# Fitting a minibinder to a bacterial carbonic anhydrase

The binder covers a patch of bacterial carbonic anhydrase where a helix ends in a glycine-containing loop, beside several strands and a second, charged helix. No assay is involved: every structure and every effect on binding here is a model's prediction.

Target sequence: MPLKELLENNQRWAQEAKEQDPAFFTRLSSIQKPEYLWIGCSDSRVPANQIVDLAPGELFVHRNIANQVVHTDFNCLAVVQYAIEVLRVQHIIVCGHYGCGGIKASMGHDEYGVVDNWLRHIKDISFAHRQELEAIPESQRVDRLCELNVIAQVQNLYRTKAVQYAWDRGQVLGIHGWIYRIDDGLIKDLNVTATCREDVEDIYQLYPTERGNRPHANH

Starting binder: MTPEEFEELMKEALKDPDKSFPIVGKRYNRYMYANMGNYSREELDEFAKIFHKYYPLIKEEYFRRRRQ

Predicted structure:
């Protein structure tokens, strides 16, 4: 489809939206208060708002190859911090999908350049779970690794300072792991939701450095 | 539960931080998460404000006692 047609499609879409709701764009421009952050795959078949039936402004979205939350990825971490501290979202959803091309690529031996470094995180997950993966039929291993990857990224997410401090401030926040099946359009909850600091493994617990106030006892 | 009732619970928790600190964060966060649909955003913010007022004091006293 030529780029000119995309601009024409946009004009029609905007006009139809105004006809259905004359205040739609004015209302949208004045406030952004999503309850959700979606962290999903860049796969073109996984459009976040459409699959959960949410309108513009209702879902804050970050996408990358294989829906990863990498501890040193300032791009993803900035989105997470903004969603928690500025937008005050109540839910962060890591949503993977079965048959993920990044997961498949991580299990093979083809080289892709910079993408290889990104997929190494998935290889580390696969290696950590190799006994489980080797115990199931080969035809099921890609999809199981898709699930294990989501679970690992949920763990990476709630181990962050931003999430742990939100809970310390009393902010209601759930961190969820979901997985989407492209061929039927349905989401599966992986049942790995974290809602409090005590859900975080002890070695990853982060406590603020002592405030400017001293403890009540003298040293 | 009302914010006033919750504040009284947090005051009681502060009286015995050795017992309360390991559990108060978990109890609060899980209760509020499970019941968030019963409160407005404004009410949730009020509960969060009360929690943030007392939780650091409970934590400071808990760790102060362990350093001694």

The binder has 68 residues, and every residue named with a higher number is the target's. Each design is compared with the parent sequence, the best so far, and only improvements are carried forward.

## The strands and the patch around Tyr207

Y28H/M36T changes binder Tyr28, which hydrogen-bonds to the backbone of target Gly170, and Met36, which lies against Gln90, His91 and Val172. Once these substitutions are made, the predicted interaction is undermined. His28 keeps the hydrogen bond, but Thr36 reaches only Val172, so lost packing may be the cost.

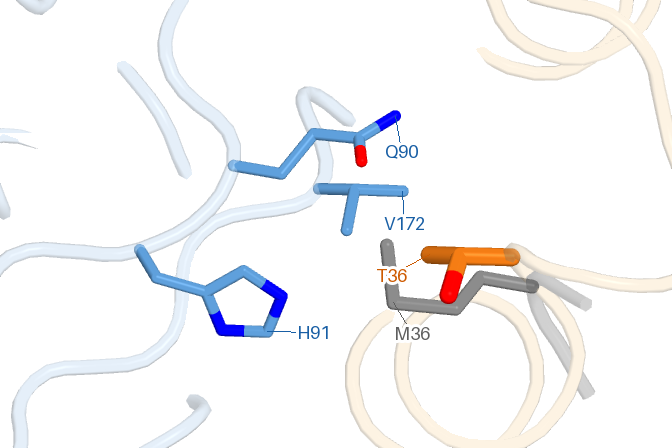
M36T beside Gln90, His91 and Val172, with the old side chain gray, the new one orange and target residues blue. In every panel, a dashed line is a polar contact in that particular model; the text goes by what most predictions agree on, which may be fewer bonds.

F21Y adds a hydroxyl to a ring that grazes target Tyr207. Relative to the parent sequence, it hardly alters the modelled association. Tyr21 remains just as peripheral.

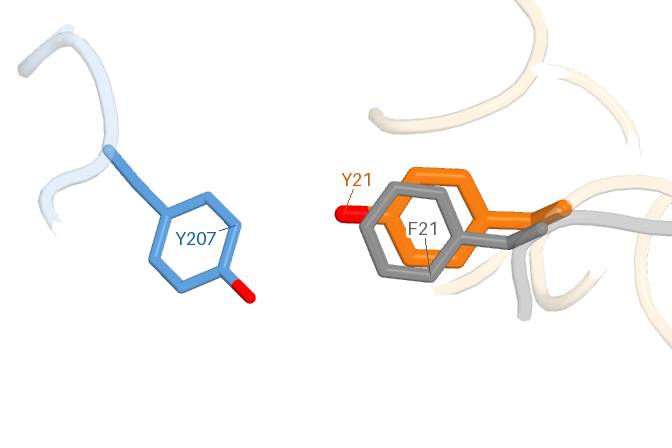
F21Y near target Tyr207.

K59R replaces a lysine that only brushes target Tyr207 and Pro208. The change is predicted to enhance affinity, and this design becomes the parent sequence. Arg59 rests against both residues and forms a salt bridge with Asp168, probably because its broad guanidinium group reaches farther than lysine's amine.

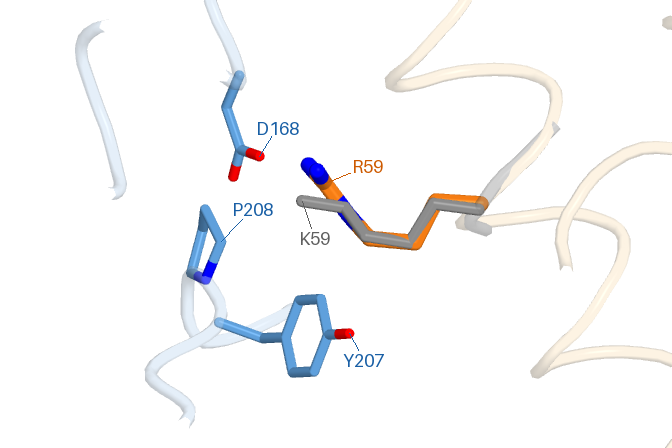
K59R with target Asp168, Tyr207 and Pro208.

## Binder helix 3 and its neighbours

K26R/M32F/Y33I alters Lys26, which contacts target Cys196 and Glu198; Met32, which skims Val172; and Tyr33, which spans His91, Val172, Gly174 and Thr195 and hydrogen-bonds to His176. This variant is predicted to be the weaker binder. Arg26 gains a salt bridge to Asp199, but Ile33 touches only Thr195, and Phe32 stays marginal. Losing the tyrosine's broad coverage may outweigh the gain.

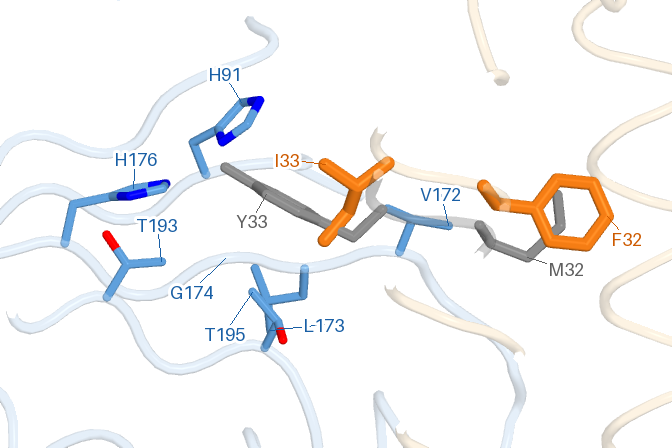
Y33I and M32F facing target His91, Val172, His176 and Thr195.

R41K replaces an arginine that hydrogen-bonds to the target's Arg88 backbone and leans on Gln90. With it in place, computed binding stays about level. Lys41 makes no lasting contact, suggesting that these interactions contribute little.

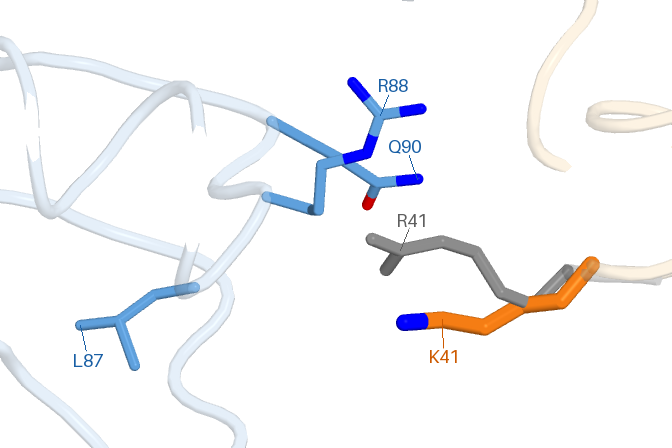
R41K near target Arg88 and Gln90.

N29S/Y33T/R41E changes Tyr33 and Arg41 along with Asn29, which sits against target Trp167 and Cys196 and hydrogen-bonds to the Trp167 backbone. The predicted interaction is roughly preserved. Thr33 and Glu41 contact little or nothing, but the binder shifts: Ser29 hydrogen-bonds to Thr195, and the backbones of Val24 and Gly25 to Glu198. These bonds may offset the missing ring.

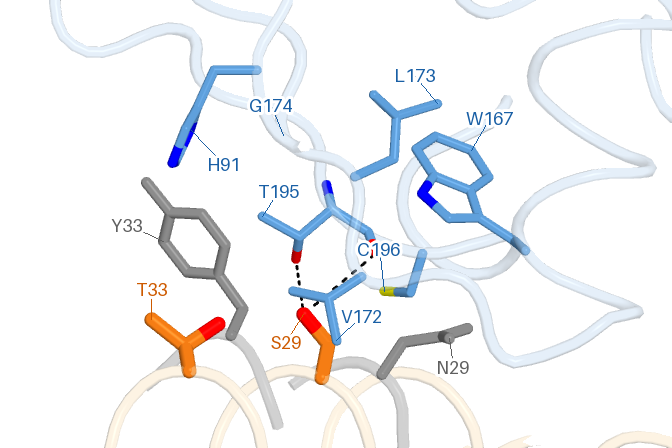
Y33T and N29S among target His91, Trp167, Val172 and Thr195.

K26H/N29Y/M36N replaces the binder's contacts with target Glu198, Trp167 and His91, respectively. Relative to the parent sequence, it greatly weakens the predicted association. The model cannot place this binder reliably, so no contacts are available to explain the loss.

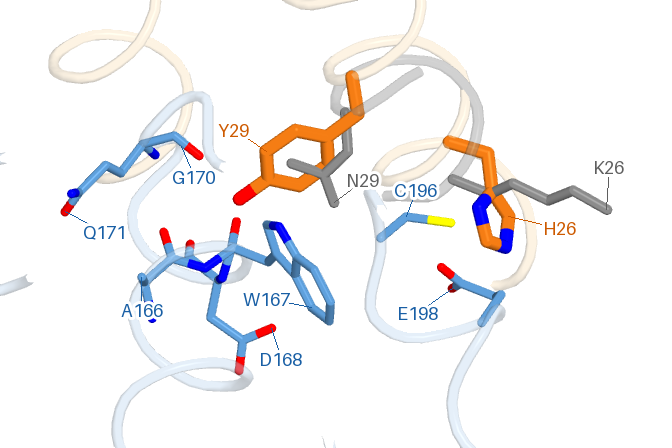
N29Y and K26H, overlaid on the parent's pose, near target Trp167, Cys196 and Glu198.

F21Y/N29H/Q68R changes Phe21, now against target Tyr207; Asn29, between Trp167 and Cys196; and Gln68, which has no steady partner. The combination is predicted to enhance affinity and is carried forward. His29 keeps asparagine's contacts and adds Gly170, while Tyr21 only grazes Tyr207, Arg68 stays free, and Tyr33 loses its hydrogen bond to His176. A compact polar ring may fill the site at position 29 better, though no design tests N29H alone.

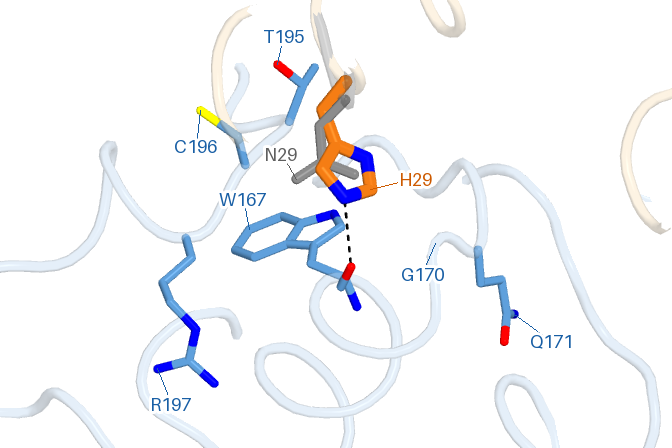
N29H with target Trp167, Gly170 and Cys196.

## Around target Asp168 and Gly170

H29Y/F51A replaces that histidine and binder Phe51, which covers target Asp168 and Gly170. Versus the parent sequence, this is expected to be a far weaker binder. The binder shifts, Tyr29 leaves Trp167 for the region around Gly174, and Ala51 scarcely reaches the target. Both an oversized residue at 29 and an undersized one at 51 could contribute.

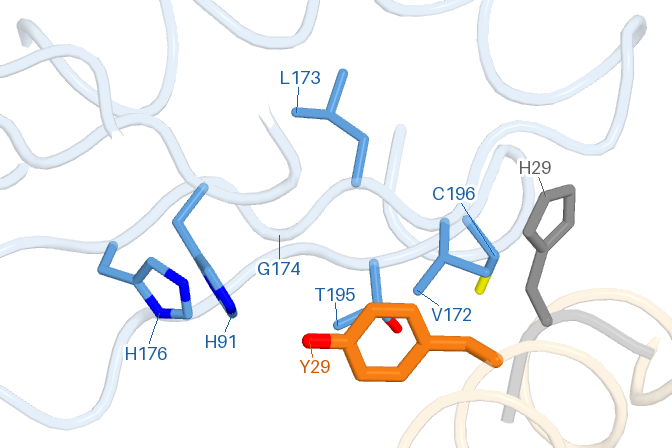
H29Y near target Val172, Leu173, Gly174 and Thr195.

Y28H/Y33L/R59L alters Tyr28 on target Gly170, Tyr33 on His91, His176 and Thr195, and Arg59, paired with Asp168. With these in place, predicted binding falls sharply. In a shifted pose, His28 keeps its hydrogen bond, Leu33 meets only Val172, and Leu59 lies against Arg197. Losing the salt bridge and the strand coverage together is a plausible cause.

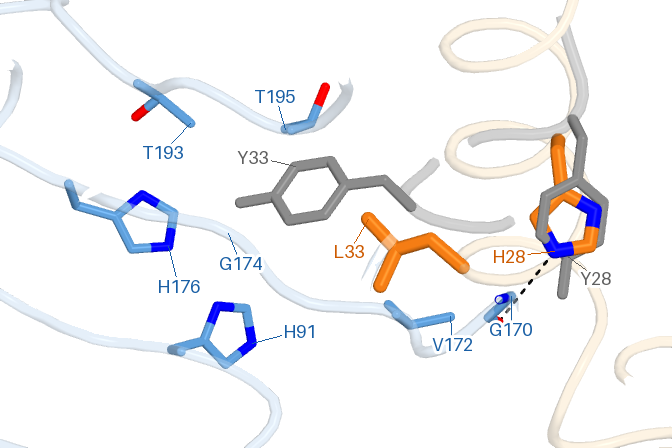
Y33L and Y28H with target His91, Gly170, Val172 and His176.

Y28F/L44M/F51L changes both aromatic residues 28 and 51 on target Gly170, plus Leu44, which skims Gln90 and Val172. Once these substitutions are made, the modelled interaction is undermined. Met44 settles against Val172, but Phe28 lacks the hydroxyl that bonds to Gly170, and Leu51 loses Asp168. Either loss could matter.

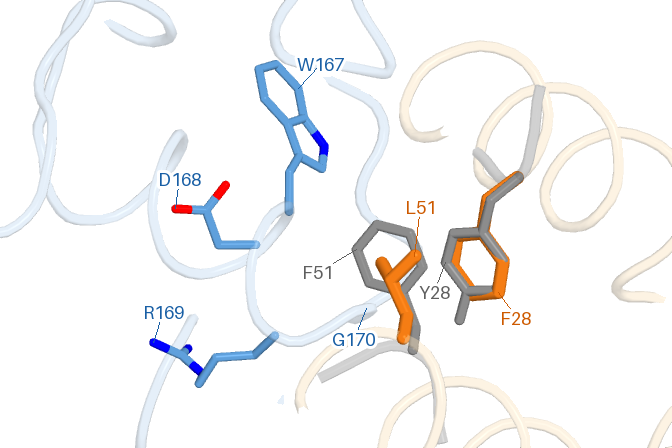
F51L and Y28F beside target Asp168 and Gly170.

R59H replaces the arginine that pairs with target Asp168 and rests on Tyr207, close to the like-charged Arg197. It weakens the predicted association. His59 keeps Tyr207 but, being shorter and mostly neutral, forms no salt bridge, which supports a role for that charge pair.

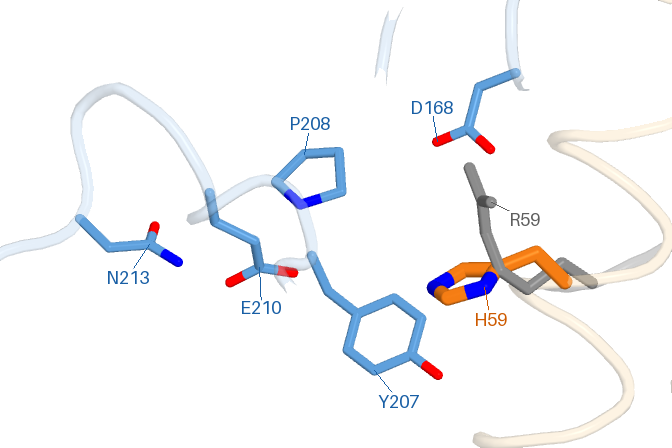
R59H near target Asp168 and Tyr207.

Y21P/H29N/M36L alters Tyr21 near target Tyr207, His29 on Trp167, Gly170 and Cys196, and Met36 on Gln90, His91 and Val172. The combination is predicted to reduce affinity greatly. Pro21 has no steady contact, Asn29 loses Gly170 and the Trp167 hydrogen bond, and Leu36 loses His91. Proline may also disturb binder helix 2.

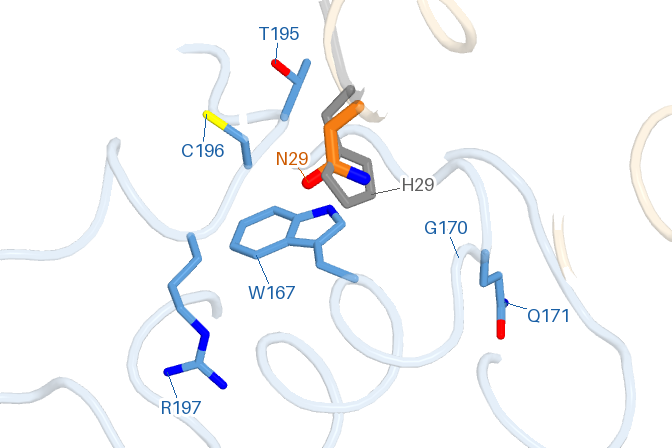
H29N with target Trp167, Gly170 and Cys196.

## Binder helix 4 and the rim

A48L/F51Q/E60H changes Ala48 on target Gly170, Phe51 on Asp168 and Gly170, and Glu60, which lacks a stable contact. The variant is predicted to be a much weaker binder. No dependable pose emerges, so crowding by Leu48 and loss of the Phe51 ring are only possibilities.

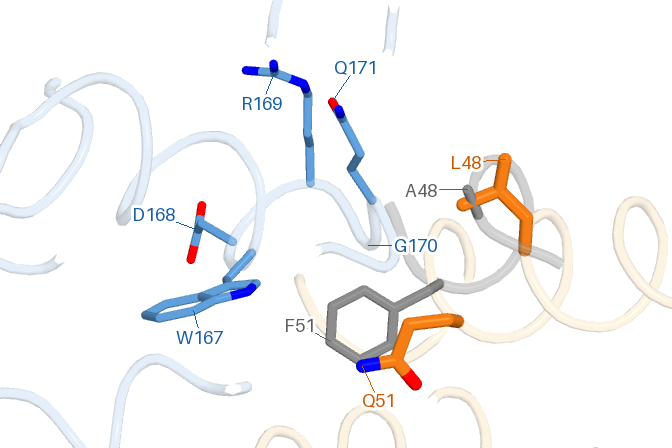
A48L and F51Q near target Asp168, Arg169 and Gly170.

G37T/P56L replaces Gly37, which has no steady target contact, and Pro56, which brushes target Glu210. With both in place, predicted binding rises, and this becomes the parent sequence. Neither new residue holds onto the target, so contacts do not explain the gain. Glycine and proline both tend to destabilize helices, and replacing them may steady the binder.

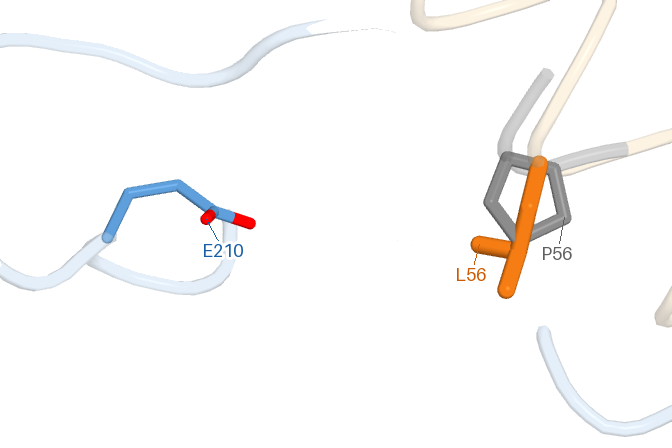
P56L near target Glu210.

A48S/H52I/E60N alters Ala48 on target Gly170, His52 on Arg169, and Glu60, now grazing Pro215. Once these are made, the computed interaction is severely undermined. Yet Ser48 adds a hydrogen bond to the Gly170 backbone, Ile52 still meets Arg169, and Asn60 gives up only a marginal contact. The contacts leave this result unexplained.

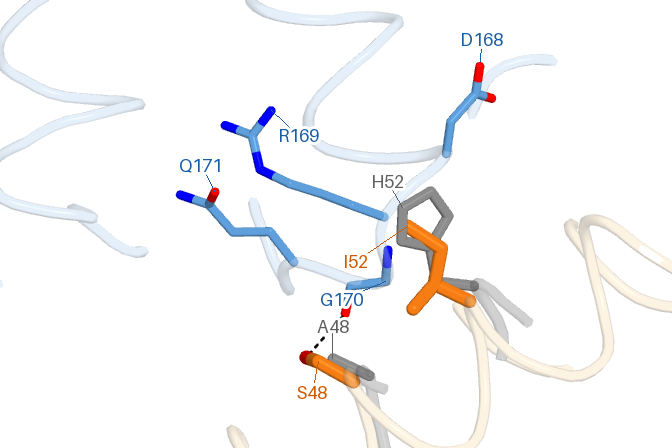
A48S and H52I beside target Arg169 and Gly170.

E60Q removes the charge from the glutamate near target Pro215. Relative to the parent sequence, it leaves the predicted association about the same. Gln60 has no lasting partner, consistent with a peripheral position.

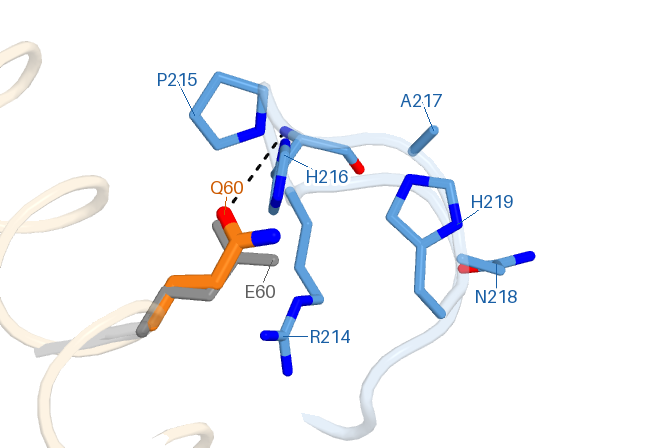
E60Q near target Arg214 and Pro215.

## The whole interface

The best design is the one produced by G37T/P56L. It carries F21Y/N29H/G37T/P56L/K59R/Q68R and is predicted to bind far better than the starting binder.

Final binder: MTPEEFEELMKEALKDPDKSYPIVGKRYHRYMYANMTNYSREELDEFAKIFHKYYLLIREEYFRRRRR

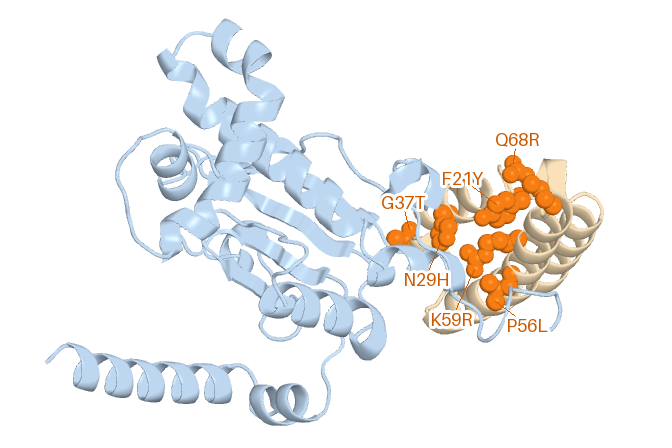
The final complex, with the target pale blue, the binder pale orange and the substituted side chains as orange spheres.

The predictions favor a binder that surrounds the target's stretch from Trp167 to Gly170. Glycine leaves the backbone accessible, which suits the hydrogen-bonding rings of Tyr28 and His29, alongside a small Ala48, an aromatic Phe51, and His52 and Tyr55 on Arg169 and Asp168. Most of these preferences rest on combined substitutions, and Tyr55 is untested. The clearest single preference is arginine at 59, long and charged enough to pair with Asp168 while touching Tyr207.

Over the strands, the predictions favor a broad Tyr33 and a long, flexible Met36, although threonine at 33 is tolerated in a shifted design containing Ser29. Positions 41 and 60 accept conservative changes, and replacing the helical Gly37 and Pro56 together helps. The combinations to avoid are those that shorten residue 36, remove the ring at 51, enlarge residue 48, put tyrosine at 29 or introduce proline at 21.